# Editing a minibinder against SecB

The target is the preprotein translocase subunit SecB from Peptoniphilaceae, possibly a single domain of it.

Target sequence: MEKVKESPFQFGNINIISIDFDCKKMLDKGNHEISIKREVKLFEIDNDIENNKFENRVVLMLEISTENKEAIISASIQGDFKIEGVENARAKVLFQQNAPALLLSYLRPILSVILQKSYFPVDIPFLDFTEPIEKKD

Starting binder sequence: SLVEYRDTLRATIQGQLVEIKQEIEVDLDADDDASAESTTTVTVTLPDGSTVVVKVTVELRVRRSDGVLIILVHERFKINDNN

In silico complex, binder last:
């Protein structure tokens, strides 16, 4: 088992692209179905597999809403991430899991303040981003 | 080929942290789009002895388009409490 000491990420150009919130009135009493959508897009900037150097832009979109959209908050954030000195398979996990988690950490405090001051005071859940565990052939 | 993905939802429900894990298999041999869905039901016992039922449906969709990898996770959950 290899040890991971520190994040191998270099990152920059963190930009919130959009934040949208709409909940005009108190929700009806009762239990509501909550929908959470998250979308991760990975765009190659420069991937050099032979030299273990990878640079990708990662875009995270998050949407939290009620089933009828009476309450909805959404946001999109992006960043450029560079990873060196790890093999391709490991780099993919870092781009698919760790980079979106970092981007979410920028969004969370902002979205939390908006929601706590609104008619939709839900907590942003702690989300693990989906990673492949193992391929089956 | 089939790939297994793990999804974890951690949420605070009436002051109690609840962790719900699901494993979802996706066949990535689809040309440009693959998806799968899983549903789990968890019963949470609160400190006062009452129960809350949490139903979580997770849809995972993985697409590849023009060199862009897109991973979409759509979680829907509903909480039913006593009264």
């Amino acid at each position: 088992m290899e040890k991971v000491k520190e994040s191998p990420f270099q990152f920059g150009n963190i930009n919130i692209i959009s934040i949208d919130f709409d909940c005009k009135k108190m929700l009806d009493k009762g239990n509501h179905e909550i929908s959470i959508k998250r979308e991760v897009k990975l765009f190659e900037i420069d991937n050099d597999i032979e030299n273990n150097k990878f640079e990708n832009r990662v875009v995270l979109m998050l949407e939290i809403s009620t089933e009828n959209k009476e309450a909805i908050i959404s946001a999109s954030i992006q960043g450029d991430f560079k990873i060196e000195g790890v093999e391709n398979a490991r780099a993919k996990v870092l781009f698919q899991q760790n980079a979106p988690a970092l981007l979410l950490s920028y969004l969370r405090p902002i979205l939390s303040v908006i929601l706590q001051k609104s008619y939709f005071p839900v907590d942003i859940p702690f989300l693990d981003f989906t990673e492949p565990i193992e391929k089956k052939d | 080929s089939l790939v297994e993905y793990r999804d974890t939802l951690r949420a605070t429900i009436q002051g109690q942290l609840v962790e719900i894990k699901q494993e979802i298999e996706v066949d990535l041999d689809a040309d440009d789009d693959a998806s799968a869905e899983s549903t789990t039901t968890v019963t949470v016992t609160l400190p006062d002895g009452s129960t809350v039922v949490v139903k979580v449906t997770v849809e995972l969709r993985v697409r590849r388009s023009d060199g862009v990898l897109i991973i979409l996770v759509h979680e829907r959950f509903k909480i039913n409490d006593n009264n």

Every structure and binding outcome here is a computer prediction, and none has been measured in the lab.

Round 1. Problem: After E75Q/D81L, in the binder's fifth strand and the loop beyond it, how does binding compare with the start? Solution: It is predicted to be better, and this becomes the parent sequence for further edits. D81 only grazes target N31, whereas L81 rests against target L27, H32 and P121 and forms a backbone hydrogen bond with G30. Binder I79 also pairs with the backbone of target H32. Q75 keeps its backbone bond to target I36 and trades a salt bridge with R38 for a hydrogen bond. The new hydrophobic packing plausibly helps, but neither edit is tested alone.

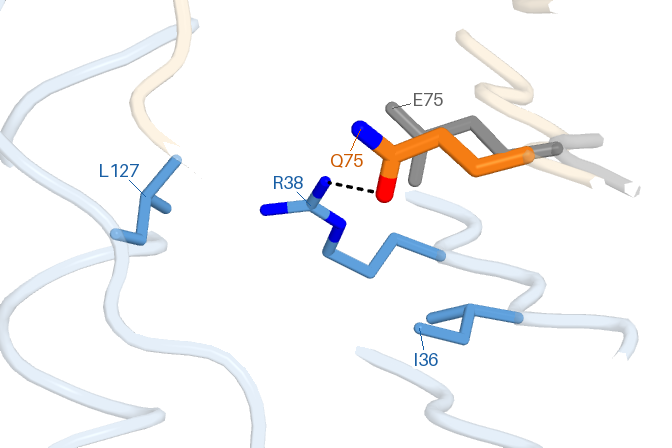
E75Q, with the old side chain in gray, the new one in orange, and target I36, R38 and L127 in blue. Each close-up shows one of several predicted models, with close polar atoms joined by dashes; the text goes by what most predictions agree on, which may be fewer bonds.

Round 2. Problem: What happens to binding with T8I/V68W, in the first and fifth strands? Solution: Predicted binding falls sharply. In the parent sequence, T8 lies against target D128, and V68 against target K41 and F43. The variant cannot be placed reliably, so its contacts are unknown. Tryptophan may be too bulky, or isoleucine may suit an acidic neighbor poorly.

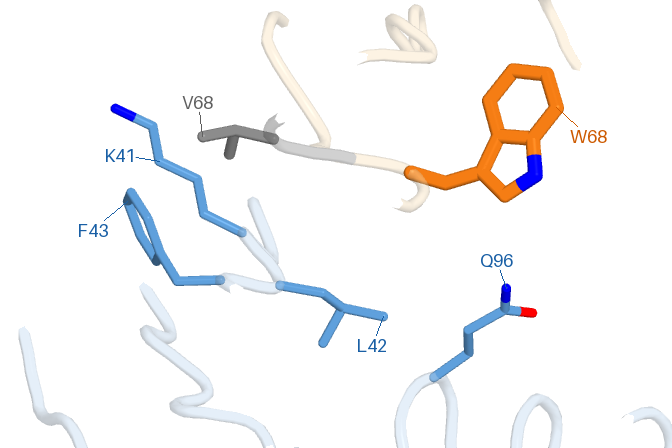
V68W overlaid on the parent's pose, with target K41, L42, F43 and Q96.

Round 3. Problem: Does R76Q, in the fifth strand, make a better, worse or equivalent binder? Solution: A worse one, by prediction. R76 forms a salt bridge with target E33, while neutral Q76 leans on target S35 instead. Losing the charge pair may explain the drop, which comes despite new packing between binder V73 and target R38.

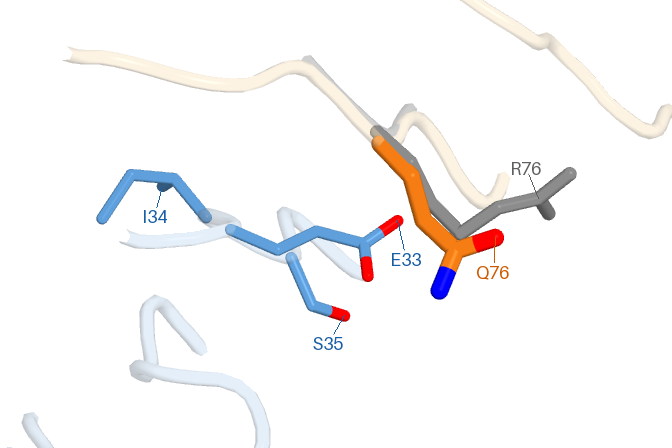
R76Q beside target E33, I34 and S35.

Round 4. Problem: How does E4Q/L72M, in the first and fifth strands, compare with the parent sequence? Solution: Modelled binding is comparable, so the edits are not kept. E4 rests on target I133, while Q4 only brushes it, Q97 and P132. Methionine, hydrophobic like leucine, preserves the contact with target E39. Both changes seem mild enough to be tolerated.

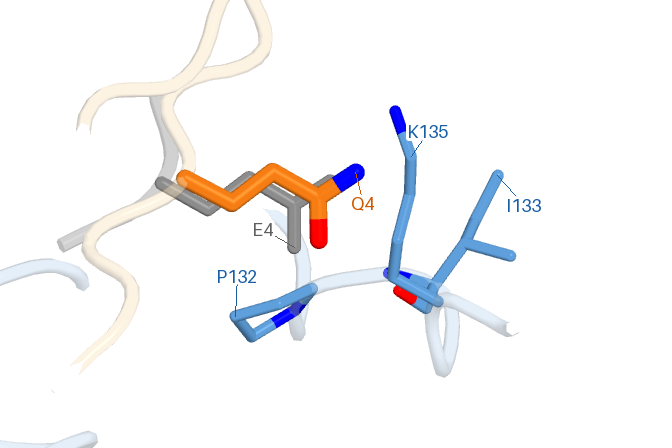
E4Q near target P132, I133 and K135.

Round 5. Problem: What do V3L/N80S, in the first and fifth strands, do to binding? Solution: It is expected to go down. The shorter S80 keeps the hydrogen bond to target N31 but loses asparagine's packing against G30, and L3 loses valine's faint touch on target I133. The binder also shifts, gaining contacts with target F129 and K92 while its D7 and Q75 lose their polar links to target R38. Either edit could be responsible.

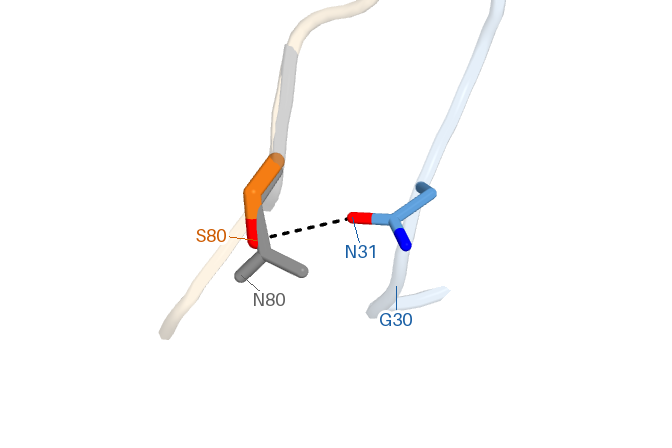
N80S with target G30 and N31.

Round 6. Problem: Is I71V, in the fifth strand, better, worse or equivalent? Solution: The prediction is a worse binder. Both residues pair with the backbone of target V40, but valine, one carbon smaller, no longer packs against target Q96. That suggests the side chain's reach matters here, although binder R6 also loses contact with target T130.

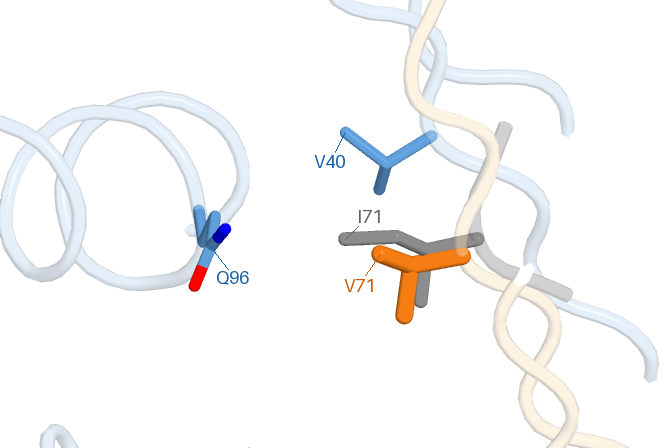
I71V alongside target V40 and Q96.

Round 7. Problem: Following R6L/F77L, in the first and fifth strands, how does the binder compare with its parent? Solution: It is predicted to bind comparably, and the parent sequence stays. L6 gives up arginine's salt bridge with target E131 and its contact with T130. L77 keeps the backbone bond to target I34 but loses the ring's packing against I34 and I36. The binder moves, bringing its L2 and V3 onto target V122, which may offset these losses.

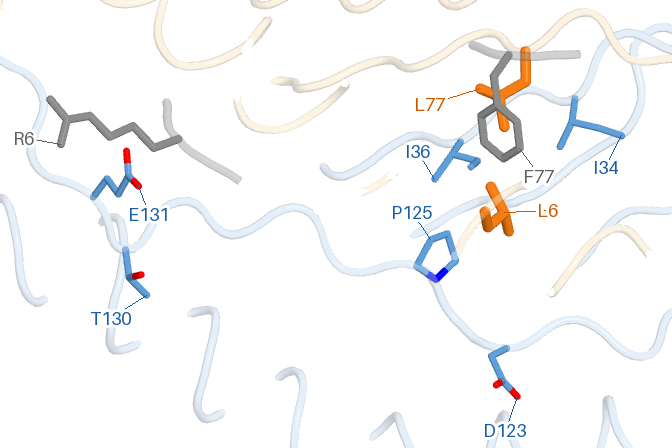
R6L/F77L with target I34, I36, D123, P125, T130 and E131.

Round 8. Problem: What happens to binding with V73E, midway along the fifth strand? Solution: Computed binding drops steeply. V73 pairs with the backbone of target R38, and although glutamate might seem a natural partner for arginine, no dependable bound arrangement emerges. Glutamate favors strands less than valine does, and its charge may be costly to bury here.

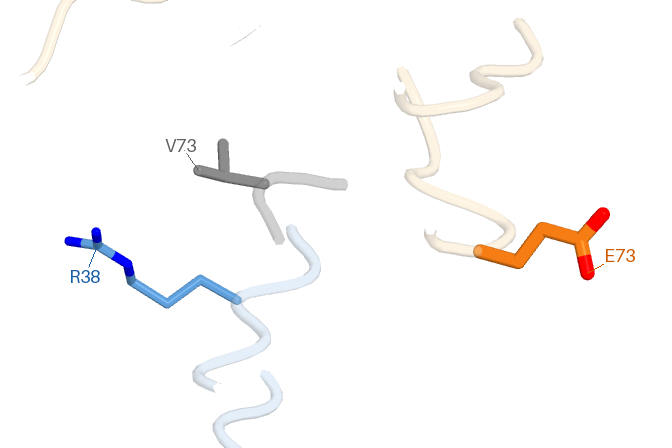
V73E overlaid on the parent's pose, with target R38.

Round 9. Problem: Does N83S, at the binder's C-terminus, come out better, worse or equivalent? Solution: Equivalent in predicted binding, and it is not carried forward. Both small polar residues only skim target K29, so there is probably little to lose. A new contact between binder Y5 and target Q97 brings no evident benefit.

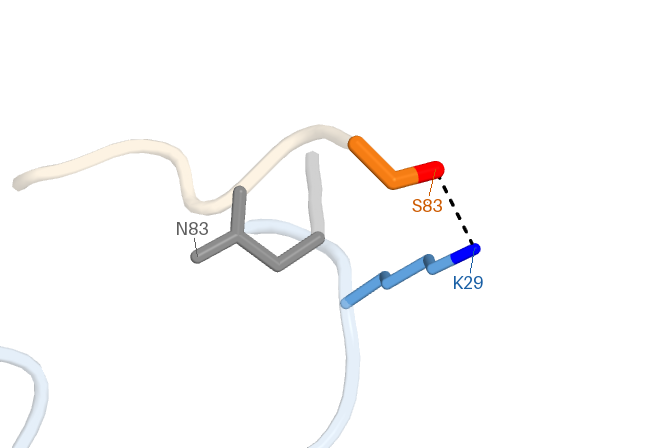
N83S near target K29.

Round 10. Problem: With V73I in the fifth strand, how does binding compare with the parent's? Solution: It is modelled as about the same, so the parent sequence stands. Isoleucine keeps the backbone bond to target R38 and adds packing against it. Set beside V73E, this suggests a preference for hydrophobic, beta-branched residues. Binder R76 loses its salt bridge with target E33, so that bridge may not fully explain round 3.

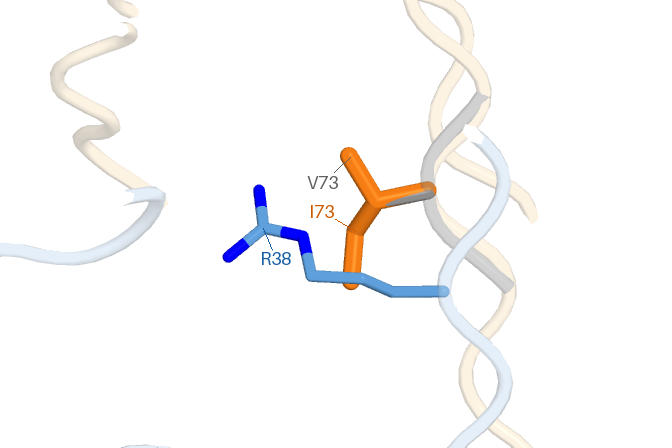
V73I beside target R38.

Round 11. Problem: Where does binding go with Y5R/F77L, in the first and fifth strands? Solution: Down, according to the prediction. Tyrosine and arginine alike make only glancing contact around target Q97. L77 retains its backbone bond and touches target I36, but loses the packing against I34, and binder R6 leaves target T130. Thinner packing may contribute, though F77L also appears in the neutral round 7 and cannot take the blame alone.

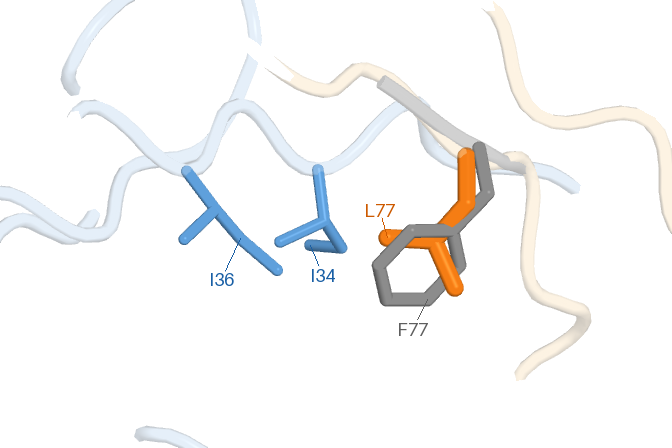
F77L with target I34 and I36.

Round 12. Problem: Is the C-terminal edit N83Y better, worse or equivalent? Solution: The predicted binder is equivalent, and the edit is set aside. Where asparagine hardly reaches target K29, tyrosine lies against target M26 and makes hydrogen bonds with L27 and K29. Binder R6 meanwhile loses target T130. Extra contacts at a potentially mobile chain end may be worth little.

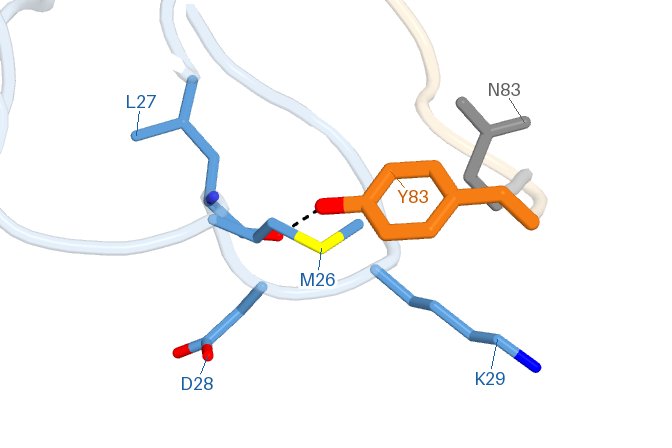
N83Y alongside target M26, L27, D28 and K29.

Round 13. Problem: After Y5F/R6K, both in the first strand, how does the binder compare? Solution: Expected binding is similar, leaving the parent sequence unchanged. F5, like tyrosine, only brushes the target. K6 keeps the positive charge but loses the salt bridge to target E131 and the packing against T130. As in round 7, those contacts look dispensable.

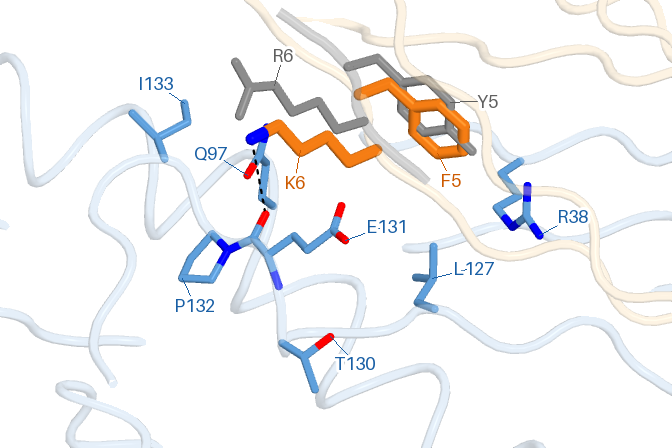
Y5F/R6K with target residues including R38, Q97, T130, E131 and P132.

Round 14. Problem: What becomes of binding with D7N/I79F, in the first and fifth strands? Solution: It is predicted to weaken. Uncharged N7 loses the salt bridge to target R38, and binder Q75 loses its hydrogen bond to the same arginine. F79 keeps isoleucine's contacts with target H32 and I34 and adds packing against H32. The losses around R38 seem the likelier cause, but the edits are not separated.

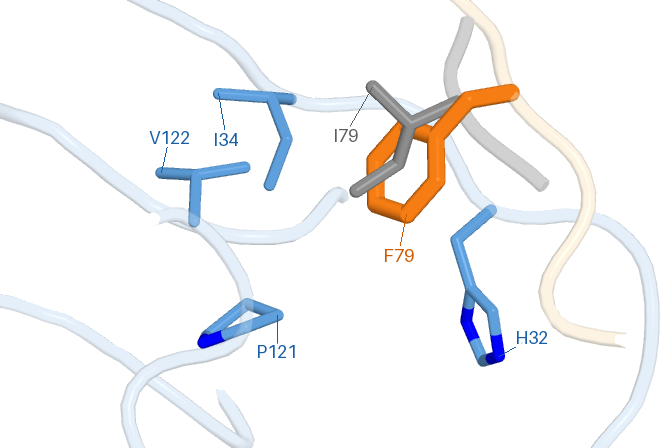
I79F among target H32, I34, P121 and V122.

Round 15. Problem: Do L69W/I70D, early in the fifth strand, give a better, worse or equivalent binder? Solution: Worse, as computed. W69 holds on to target L42 but loses leucine's contact with Q96. D70 still sits against target E39 and K41, now placing a negative charge beside E39. The binder shifts, and its D7 loses the salt bridge to target R38. Repulsion and added bulk could both contribute.

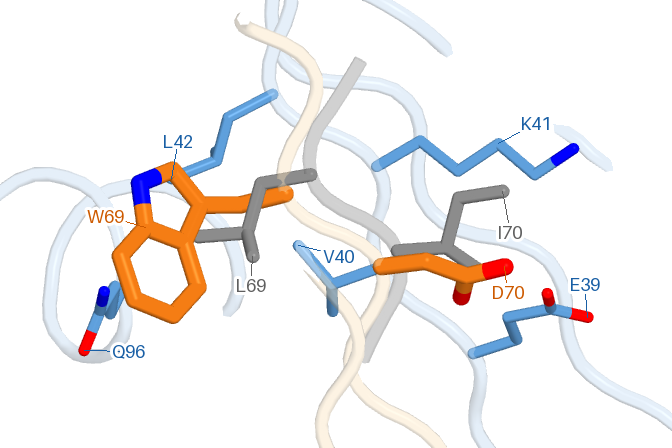
L69W/I70D with target E39, V40, K41, L42 and Q96.

Round 16. Problem: Following T12N, in the first strand, how does binding compare with the parent's? Solution: It is predicted to be better, and this becomes the parent sequence. T12 scarcely meets target D123, while N12 packs against it and pairs with its backbone. Binder R10 gains a backbone bond to target F126, and binder L9 and I13 settle against target L127 and I34, respectively. Asparagine may let the first strand lie closer along the target, outweighing lost contacts with target E33, R38 and K41.

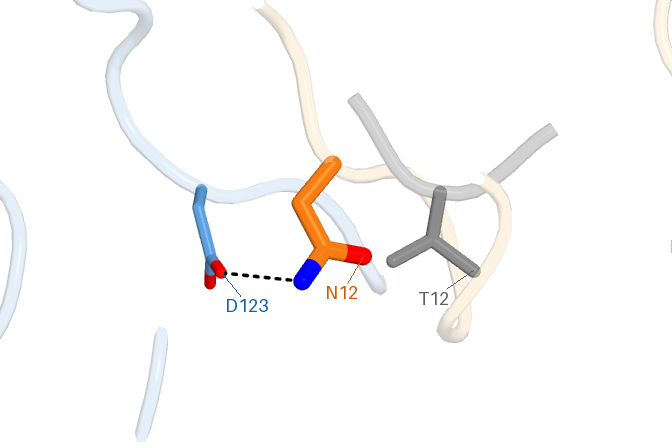
T12N beside target D123.

Round 17. Problem: What happens to binding with F77I/K78I, in the fifth strand? Solution: Predicted binding falls a long way. I77 keeps its backbone bond but packs against target F126 instead of I34 and I36. I78 still touches target E33, now without a complementary charge, and also reaches N31. Binder L9 loses target I36 and L127, and binder D7 loses its salt bridge to target R38. Together, the edits appear to unsettle both binding strands.

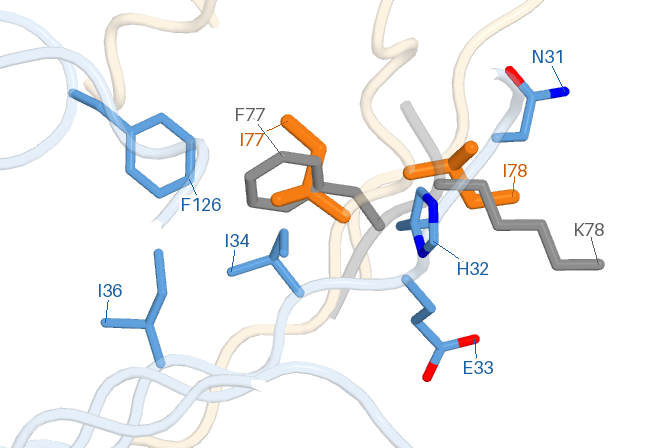
F77I/K78I with target N31, H32, E33, I34, I36 and F126.

The best design overall comes from round 16 and carries T12N/E75Q/D81L. It is predicted to bind far better than the start, with a confidently modelled interface.

Final sequence: SLVEYRDTLRANIQGQLVEIKQEIEVDLDADDDASAESTTTVTVTLPDGSTVVVKVTVELRVRRSDGVLIILVHQRFKINLNN

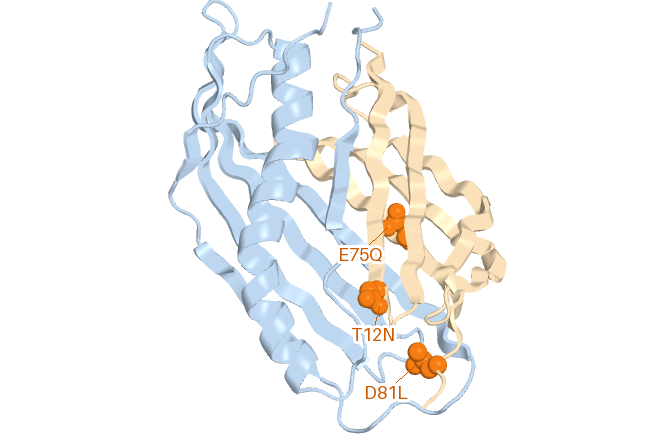
The final complex, with the target in pale blue, the binder in pale orange and the T12N/E75Q/D81L side chains as orange spheres.

The predictions favor a binder that pairs backbones with two stretches of SecB. The binder's fifth strand and following loop run along target G30 to L42, while its first strand follows target P121 to D128, helped by asparagine at binder position 12.

Among binder side chains, single edits favor isoleucine over valine at 71, valine or isoleucine at 73, and arginine over glutamine at 76. Paired edits, with less certainty, support leucine at 81 with glutamine at 75, phenylalanine at 77 against target I34 and I36, lysine at 78 beside target E33, aspartate at 7 opposite target R38, and modest hydrophobic residues at 68 to 70. Binder positions 4, 6, 72 and 83 look more tolerant. The predictions argue against glutamate at 73 and, more tentatively, against an acid next to target E39 or tryptophan at binder position 68 or 69.